The starting design was a helical minibinder of 65 residues that rested its second and third helices against 7,8-dihydroneopterin aldolase from a Vulcanimicrobiota bacterium. None of the binders described here was ever made or assayed, so every structure and every effect on binding is a prediction.

Target sequence: MDRITLRGVRAYGRHGYAAAERERRQVFAIDLSAEIDLRGAASSDDLSQTMDYASLHARLVHVVASTSYALLERLAADLLDAVFDDRRVVSAELTLSKPGILDGATPSVTLERFNPRYEAP

Starting design: MTPLEKIRAEAIRLSSMPPSAEKREALDSLKKQLREVMARGGHDSPAGQELLAQIVALIAELERQ

The two are predicted to dock like this:
């Protein structure tokens, strides 16, 4: 299955288990790989036949900015839900990180899900 | 039975099982099998596309459990 990948998305939001963490904006990193049939786009050169990278990037940034959660897992689930608004997506893998927040170490979560809204062409 | 028909049958069987480590392991194996079939183009027919949509719906529901 063909894939679209968007790596190194930086987004700012108020997320963390401690209440103090949710009082300030922090940087998060997102890596996404989505399974989607790209043969139509590859043959037609038509943006409507693929995921628009700029639109996808904007949606991911918006989710991080407009929500506030304790757990990275919960935020990652919302990010995947945003990816799954595109019914052509079969499945996706998303990694969400807080770069360097643990004394230089980076906690991260990776979720892999099939799209409950998937529709066959 | 085609590979996709076998995968759908297994997804249906898992749907009737109670939650367990065995069920979760079987679901992970099923996802790997589906990706192998898709990598070979085993879904590239009208019938295969309909089976794929059914399998994806079943797997997504199992992932919620």
């Amino acid at each position: 299955m063909d894939r679209i990948t968007l790596r190194g998305v930086r987004a700012y939001g108020r997320h963390g288990y401690a209440a103090a963490e949710r009082e300030r904006r922090q940087v998060f990193a997102i890596d996404l790989s989505a399974e989607i049939d790209l043969r139509g786009a590859a043959s037609s050169d038509d943006l409507s036949q693929t995921m628009d990278y700029a639109s996808l990037h904007a949606r991911l940034v918006h989710v991080v900015a407009s929500t506030s959660y304790a757990l990275l897992e919960r935020l990652a689930a919302d990010l995947l839900d945003a990816v799954f608004d595109d019914r052509r997506v079969v499945s996706a893998e998303l990694t969400l990180s807080k770069p360097g927040i643990l004394d230089g170490a980076t906690p991260s979560v990776t979720l892999e899900r099939f799209n409950p809204r998937y529709e066959a062409p | 039975m085609t590979p996709l028909e076998k995968i759908r049958a297994e997804a249906i069987r898992l749907s009737s099982m109670p939650p367990s480590a065995e069920k979760r392991e079987a679901l992970d194996s099923l996802k790997k099998q589906l990706r192998e079939v898709m990598a070979r183009g085993g879904h590239d027919s009208p019938a295969g596309q309909e089976l794929l949509a059914q399998i994806v719906a079943l797997i997504a529901e199992l992932e919620r459990q």

The binder's Lys31, Leu34, Arg35, Val56 and Ile59 gathered around the target's Phe114, which sits in a strand. Helix 3 continued along the target's C-terminal loop, past Pro116 and Tyr118. The binder's Met38 and His43 met the target's Met1, and its Asp44 formed a salt bridge with the target's Arg39. Each mutant was built on the baseline, the best design up to that point, and compared with it.

## Mutant 1: S16A and E63A

Ser16, in helix 1, had no lasting contact with the target. Glu63, in helix 3, lay against the target's Arg113 and hydrogen-bonded to the backbone of its Phe114. Computed against the baseline, the pair was negative for binding. The mutant could not be placed reliably. The lost hydrogen bond was the likelier cause, though the changes were not separated.

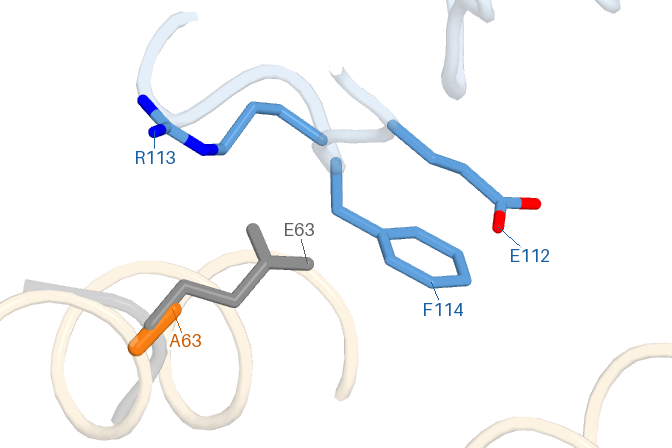
E63A near the target's Glu112, Arg113 and Phe114, with the old side chain gray, the new one orange and target residues blue. The close-ups each come from a single predicted structure, whose polar contacts are dashed; the text counts only contacts that most of the models share.

## Mutant 2: Q49N and A53T

In helix 3, Gln49 grazed the target's Ala120 and Pro121, while Ala53 rested on its Tyr118. For this mutant, the predicted strength of binding shrank, and its position on the target was uncertain. Branched threonine may have suited the helix or the space beside Tyr118 less well than alanine, but either change could have been responsible.

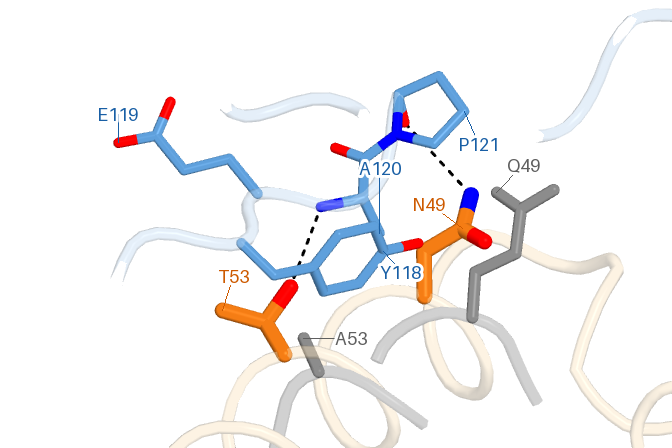
A53T and Q49N beside the target's Tyr118, Ala120 and Pro121.

## Mutant 3: R35K and M38Q

The binder's Arg35, in helix 2, formed salt bridges with the target's Glu35 and Glu112 and leaned on Phe114, while lying near the target's similarly charged Arg3. Met38 touched the target's Met1. The modelled effect on binding was unfavorable, and no dependable arrangement emerged. One change kept a positive charge and the other made a nonpolar side chain polar; this mutant could not distinguish their effects.

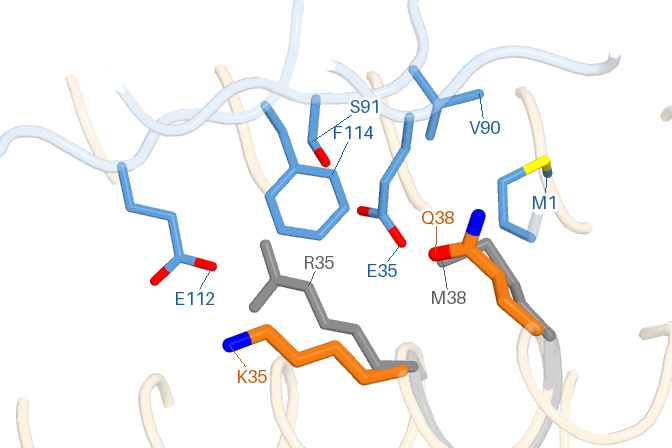
R35K and M38Q laid onto the earlier design's pose, near the target's Met1, Glu35, Glu112 and Phe114.

## Mutant 4: A39S and L52K

Ala39, in helix 2, brushed the target's Met1, and Leu52, in helix 3, sat against its Tyr118. In the computed comparison, binding came out about flat. Ser39 hydrogen-bonded to the backbone of Met1, whereas Lys52 only skimmed Tyr118. The binder's Gln49 settled against the target's Ala120, and His43 let go of Met1. Gains and losses may have cancelled, and the baseline stayed.

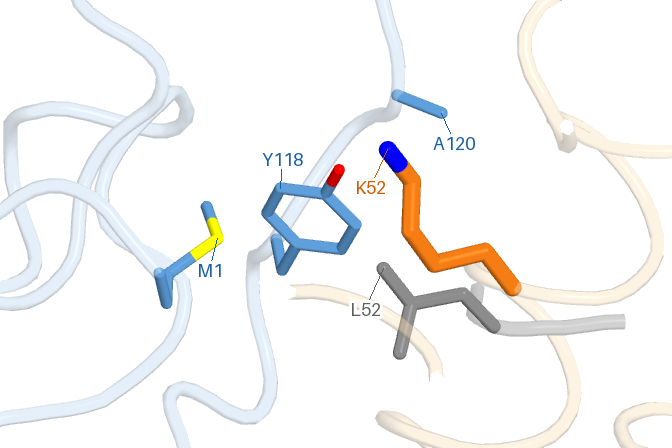
L52K with the target's Met1, Tyr118 and Ala120.

## Mutant 5: R64N

Arg64, near the end of helix 3, made only glancing contact with the target's Pro116. With asparagine there, predicted binding persisted at about the same strength. Asn64 had no regular partner on the target, suggesting that the arginine's contact had been worth little. The change was not kept.

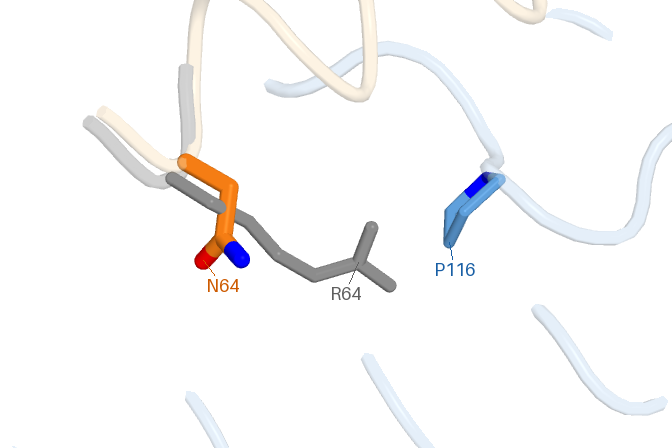
R64N beside the target's Pro116.

## Mutant 6: E63N

This change replaced the binder's glutamate beside the target's Arg113 and the Phe114 backbone with a shorter, neutral amide. Its predicted effect on binding was unfavorable. The complex was too uncertain for contacts to be read. Asparagine can form hydrogen bonds, so polarity alone seemed insufficient; glutamate's reach or charge probably mattered.

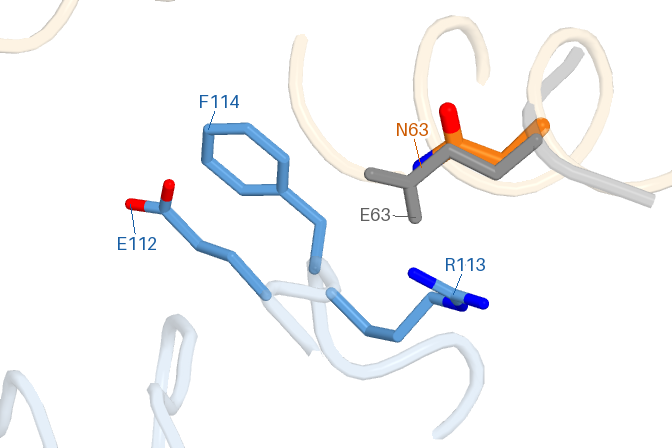
E63N near the target's Glu112, Arg113 and Phe114.

## Mutant 7: A60D

Ala60, in helix 3, pressed its methyl group against the target's Pro116. Set against the baseline, aspartate was computed to be negative for binding. The binder found no convincing placement. A proline ring offers a carboxylate nothing in return for the water it must shed, so a larger, charged side chain was probably a poor match.

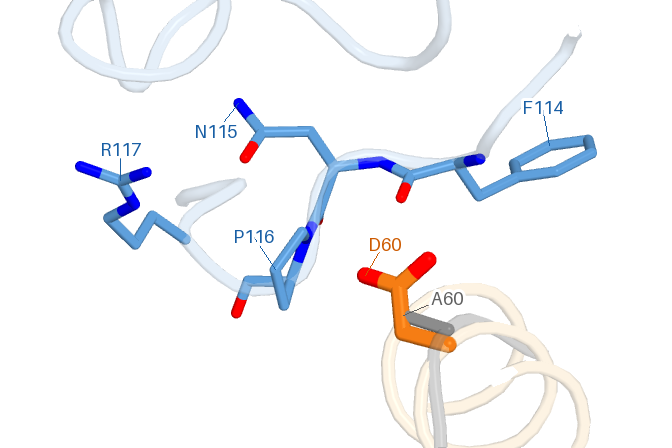
A60D laid onto the earlier design's pose, near the target's Phe114, Asn115, Pro116 and Arg117.

## Mutant 8: V37I

Val37 lay in helix 2, without any sustained contact with the target. For the V37I mutant, the expected strength of binding held about steady. Isoleucine did not engage the target either, as might be anticipated for a conservative change outside the interface. The baseline remained.

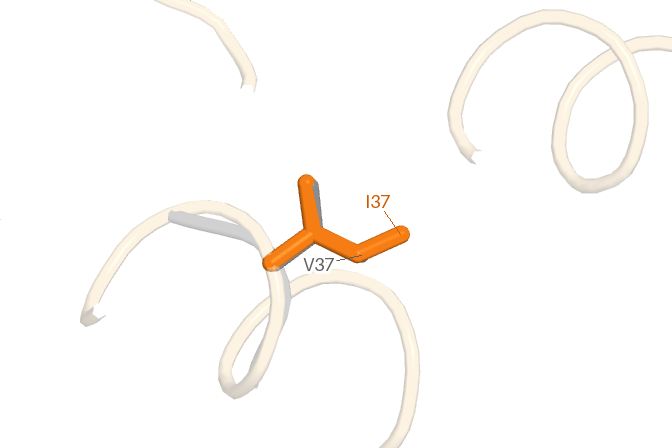
V37I, with no target residue close enough to be drawn.

## Mutant 9: M38L and A60K

The binder's Met38 lay against the target's Met1, and its Ala60 against Pro116. The modelled effect of changing both was unfavorable for binding, with no trustworthy pose. Lysine, like aspartate before it, put bulk and charge beside the proline, but branched leucine may also have fitted less well than flexible methionine.

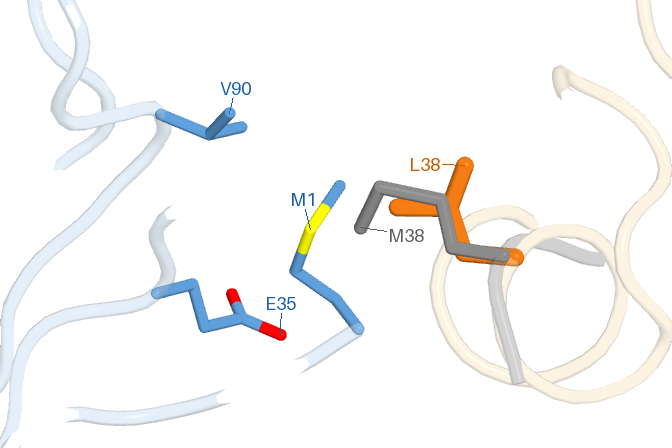
M38L laid onto the earlier design's pose, near the target's Met1, Glu35 and Val90.

## Mutant 10: R35K

Here the binder's Arg35 alone was changed, where it bridged the target's Glu35 and Glu112, touched Phe114 and approached Arg3. Computed against the baseline, the outcome was strongly positive for binding, and R35K was carried forward.

Lys35 kept both salt bridges and lay against the target's Glu35 and Phe114, while the close approach to Arg3 disappeared. Lysine's compact charged tip probably satisfied the glutamates with less repulsion than arginine's broad guanidinium group. The result also pointed to M38Q as the liability in mutant 3.

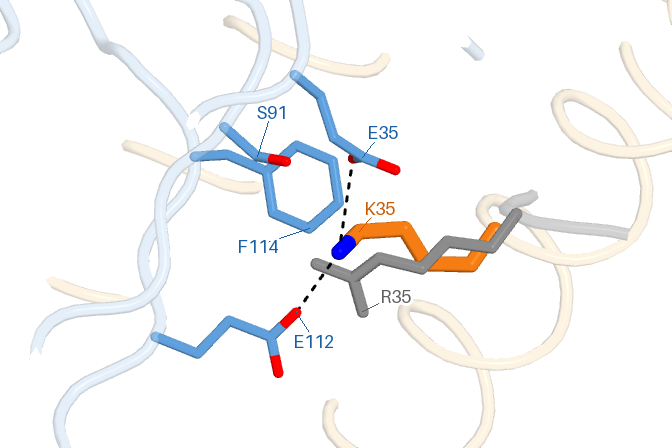
R35K among the target's Glu35, Ser91, Glu112 and Phe114.

## Mutant 11: E63K

In the new baseline, the binder's Glu63 nestled against the target's Arg113 and Phe114, still hydrogen-bonded to the Phe114 backbone. With its charge reversed, the predicted strength of binding shrank sharply. No reliable complex was obtained. Lysine cannot accept a hydrogen bond as a carboxylate does, and its positive charge was probably unwelcome beside Arg113.

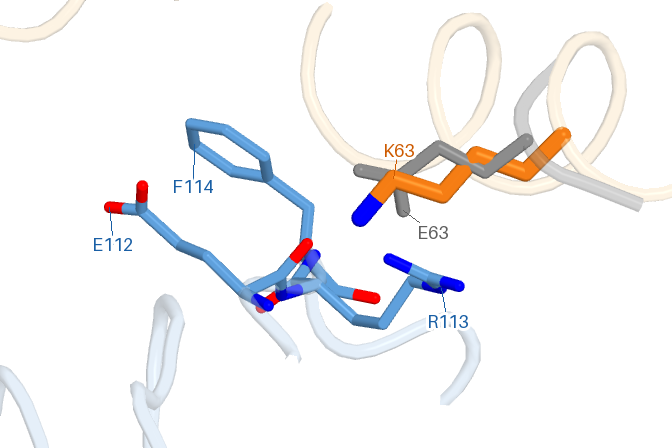
E63K laid onto the earlier design's pose, near the target's Glu112, Arg113 and Phe114.

## Mutant 12: V56A and E63M

Val56, in helix 3, touched the target's Phe114 and Tyr118, and Glu63 supplied the hydrogen bond to the Phe114 backbone. The expected effect on binding was very unfavorable, and the binder's position was unresolved. Alanine offered the aromatic rings less surface, and methionine lacked the carboxylate. Either loss might have been enough.

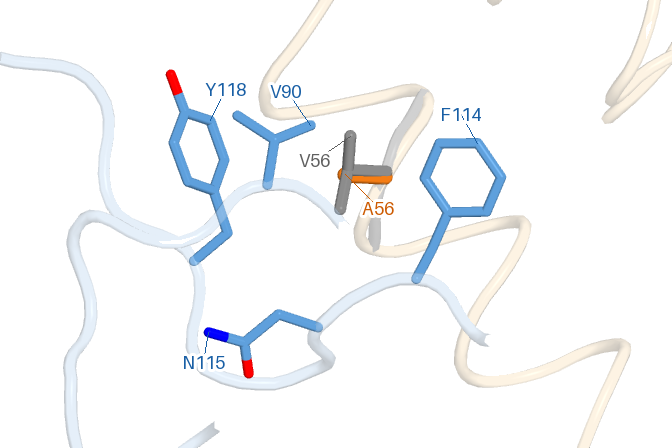
V56A laid onto the earlier design's pose, near the target's Val90, Phe114 and Tyr118.

## Mutant 13: K35Y and L51A

The binder's Lys35 paired with the target's Glu35 and Glu112 and rested on Phe114; Leu51, in helix 3, had no persistent target contact. The computed outcome was strongly negative for binding. No credible pose remained. Neutral, bulky tyrosine could not form the salt bridges, which was the more direct explanation, although removing leucine might also have loosened the binder's own fold.

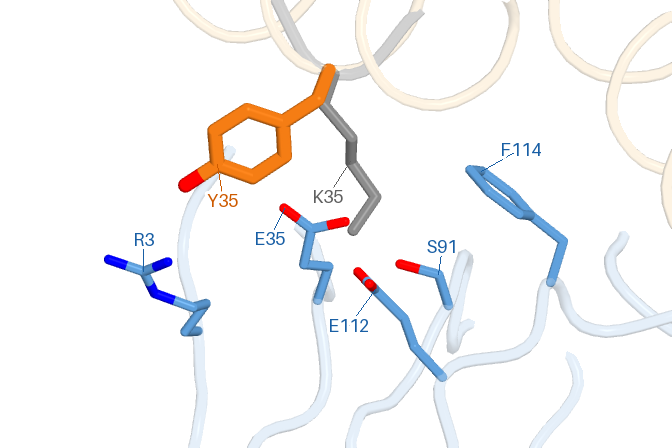
K35Y laid onto the earlier design's pose, near the target's Arg3, Glu35, Glu112 and Phe114.

## Mutant 14: Q49P and R64A

Toward opposite ends of helix 3, Gln49 lay against the target's Pro121 and Arg64 brushed its Pro116. For this mutant, the predicted strength of binding grew greatly, and both changes joined R35K in the baseline.

Pro49 only grazed the target's Ala120 and Pro121, and Ala64 made no regular contact, so the new side chains' contacts did not explain the gain. Elsewhere, the binder's Met38 gained a backbone-to-backbone hydrogen bond with the target's Met1, and Ala53 reached Ala120. Proline is often comfortable near the start of a helix and may have steadied this one, while alanine favors helices too. Neither change was tried alone, so neither could claim the credit.

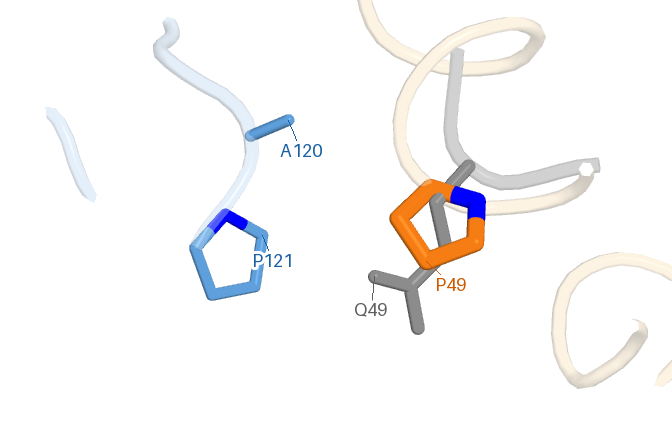
Q49P beside the target's Ala120 and Pro121.

## Mutant 15: E63D

The binder's Glu63, still against the target's Arg113 and Phe114, was shortened by a methylene group with its charge preserved. The modelled effect on binding was very unfavorable. Asp63 scarcely reached Arg113 and made no hydrogen bond to Phe114. Negative charge alone was apparently insufficient without the length to deliver it.

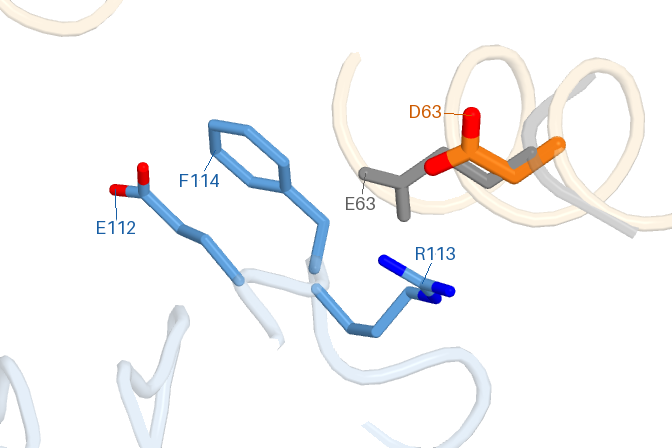
E63D near the target's Glu112, Arg113 and Phe114.

## Mutant 16: A53R and E63A

The binder's Ala53 sat against the target's Tyr118 and Ala120, and its Glu63 against Arg113 and Phe114. Relative to the baseline, the pair was computed to be strongly negative for binding. Arg53 only skimmed Tyr118, and Ala63 was out of steady contact. The target's Met1 also lost its backbone hydrogen bond with Met38 and its contact with His43. Either change could have disturbed the binder's seating.

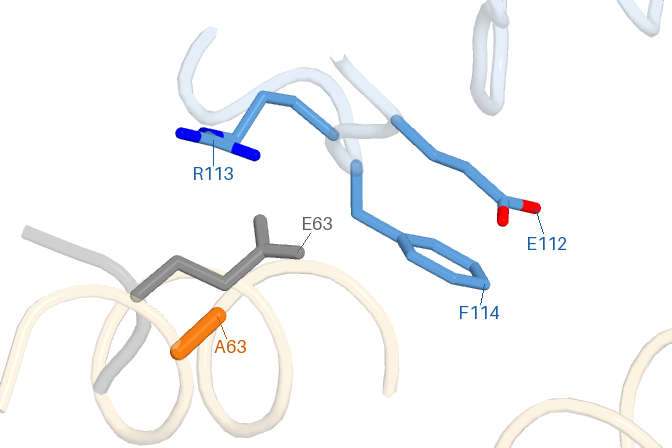
E63A with the target's Glu112, Arg113 and Phe114.

## Mutant 17: E63L

Nonpolar leucine replaced the binder's Glu63, which both touched the target's Arg113 and Phe114 and hydrogen-bonded to the latter. For this mutant, the expected strength of binding fell steeply.

Leu63 touched both residues but made no hydrogen bond. The binder's Lys31 gained a salt bridge with the target's Glu112, and Ala60 reached Phe114. However, Lys35 left Phe114, His43 left Met1, and the Met38 backbone bond broke. Filling the space evidently did not replace the polar anchor.

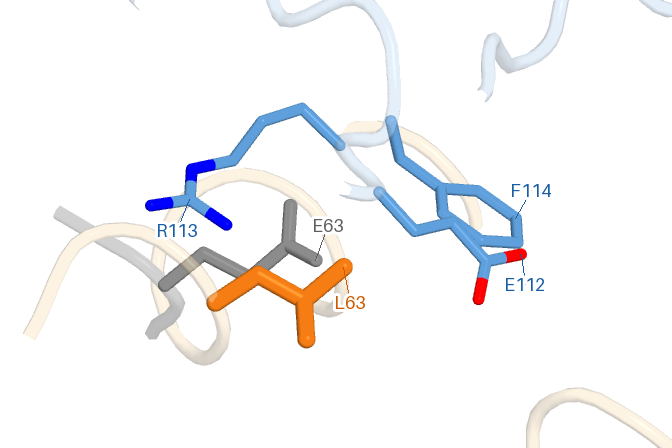
E63L beside the target's Glu112, Arg113 and Phe114.

## Mutant 18: E50Y and E63I

In helix 3, Glu50 lightly touched the target's Ala120, while Glu63 held its place at Arg113 and Phe114. The predicted effect on binding was very unfavorable. Tyr50 found no lasting partner, and Ile63 kept only the Arg113 contact. The binder's Ala60 gained Phe114 as Ala53 lost Ala120. The missing hydrogen bond fitted the earlier pattern, though E50Y may have contributed.

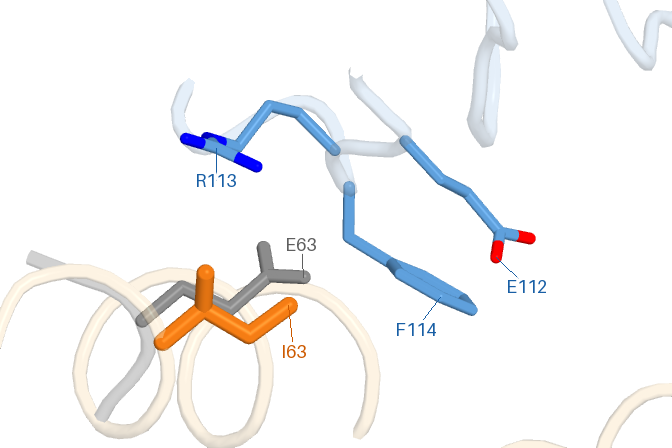
E63I near the target's Glu112, Arg113 and Phe114.

## Mutant 19: L52F

The binder's Leu52 rested on the target's Tyr118. Computed against the baseline, phenylalanine was about flat for binding and was not adopted. Its ring kept Tyr118 and extended to the target's Met1 and Val90. The binder's Met38 also met the target's Glu35, and Ala60 met Phe114, while Ala53 lost Ala120. A wider footprint had brought no clear predicted benefit.

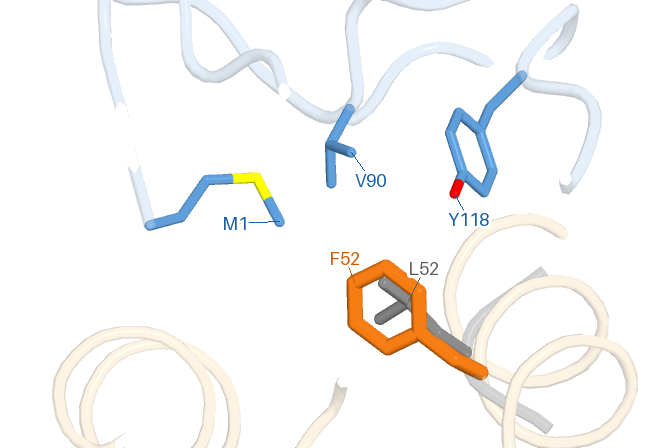
L52F among the target's Met1, Val90 and Tyr118.

## What the predictions favored

The best design was mutant 14, carrying R35K, Q49P and R64A. It was predicted to bind far better than the starting design, with a confidently modelled interface.

Final design: MTPLEKIRAEAIRLSSMPPSAEKREALDSLKKQLKEVMARGGHDSPAGPELLAQIVALIAELEAQ

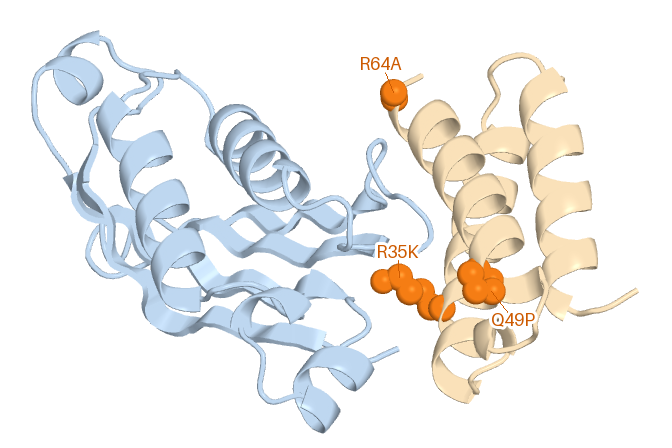
The whole final complex, with the target pale blue, the binder pale orange and side chains that differ from the start as orange spheres.

The predictions favored a largely nonpolar surface over the target's Phe114 and Tyr118, supplied by the binder's Leu34, Leu52, Ala53, Val56 and Ile59 together with Lys31. Small alanines at positions 53 and 60 suited the target's C-terminal loop. Met38 covered the target's Met1 and Val90, supported by His43 at Met1, and Asp44 paired with the target's Arg39. Some of these residues were never varied, so their roles rested on contacts alone. Pro49 and Ala64 were favored as a pair, while positions 37, 52 and 64 showed some tolerance.

The clearest preferences were polar. Binder position 35 favored lysine, which bridged the target's Glu35 and Glu112, hydrogen-bonded to its Ser91 in the final design, and avoided arginine's close approach to Arg3. Position 63 favored glutamate, long enough to hydrogen-bond to the Phe114 backbone beside Arg113; every mutant that replaced it fared worse. The predictions argued against shortening, neutralizing or reversing that side chain and against placing charge beside the target's Pro116. More tentatively, because the changes came in pairs, they argued against removing the charge at position 35, replacing Met38, enlarging Ala53 or trimming Val56.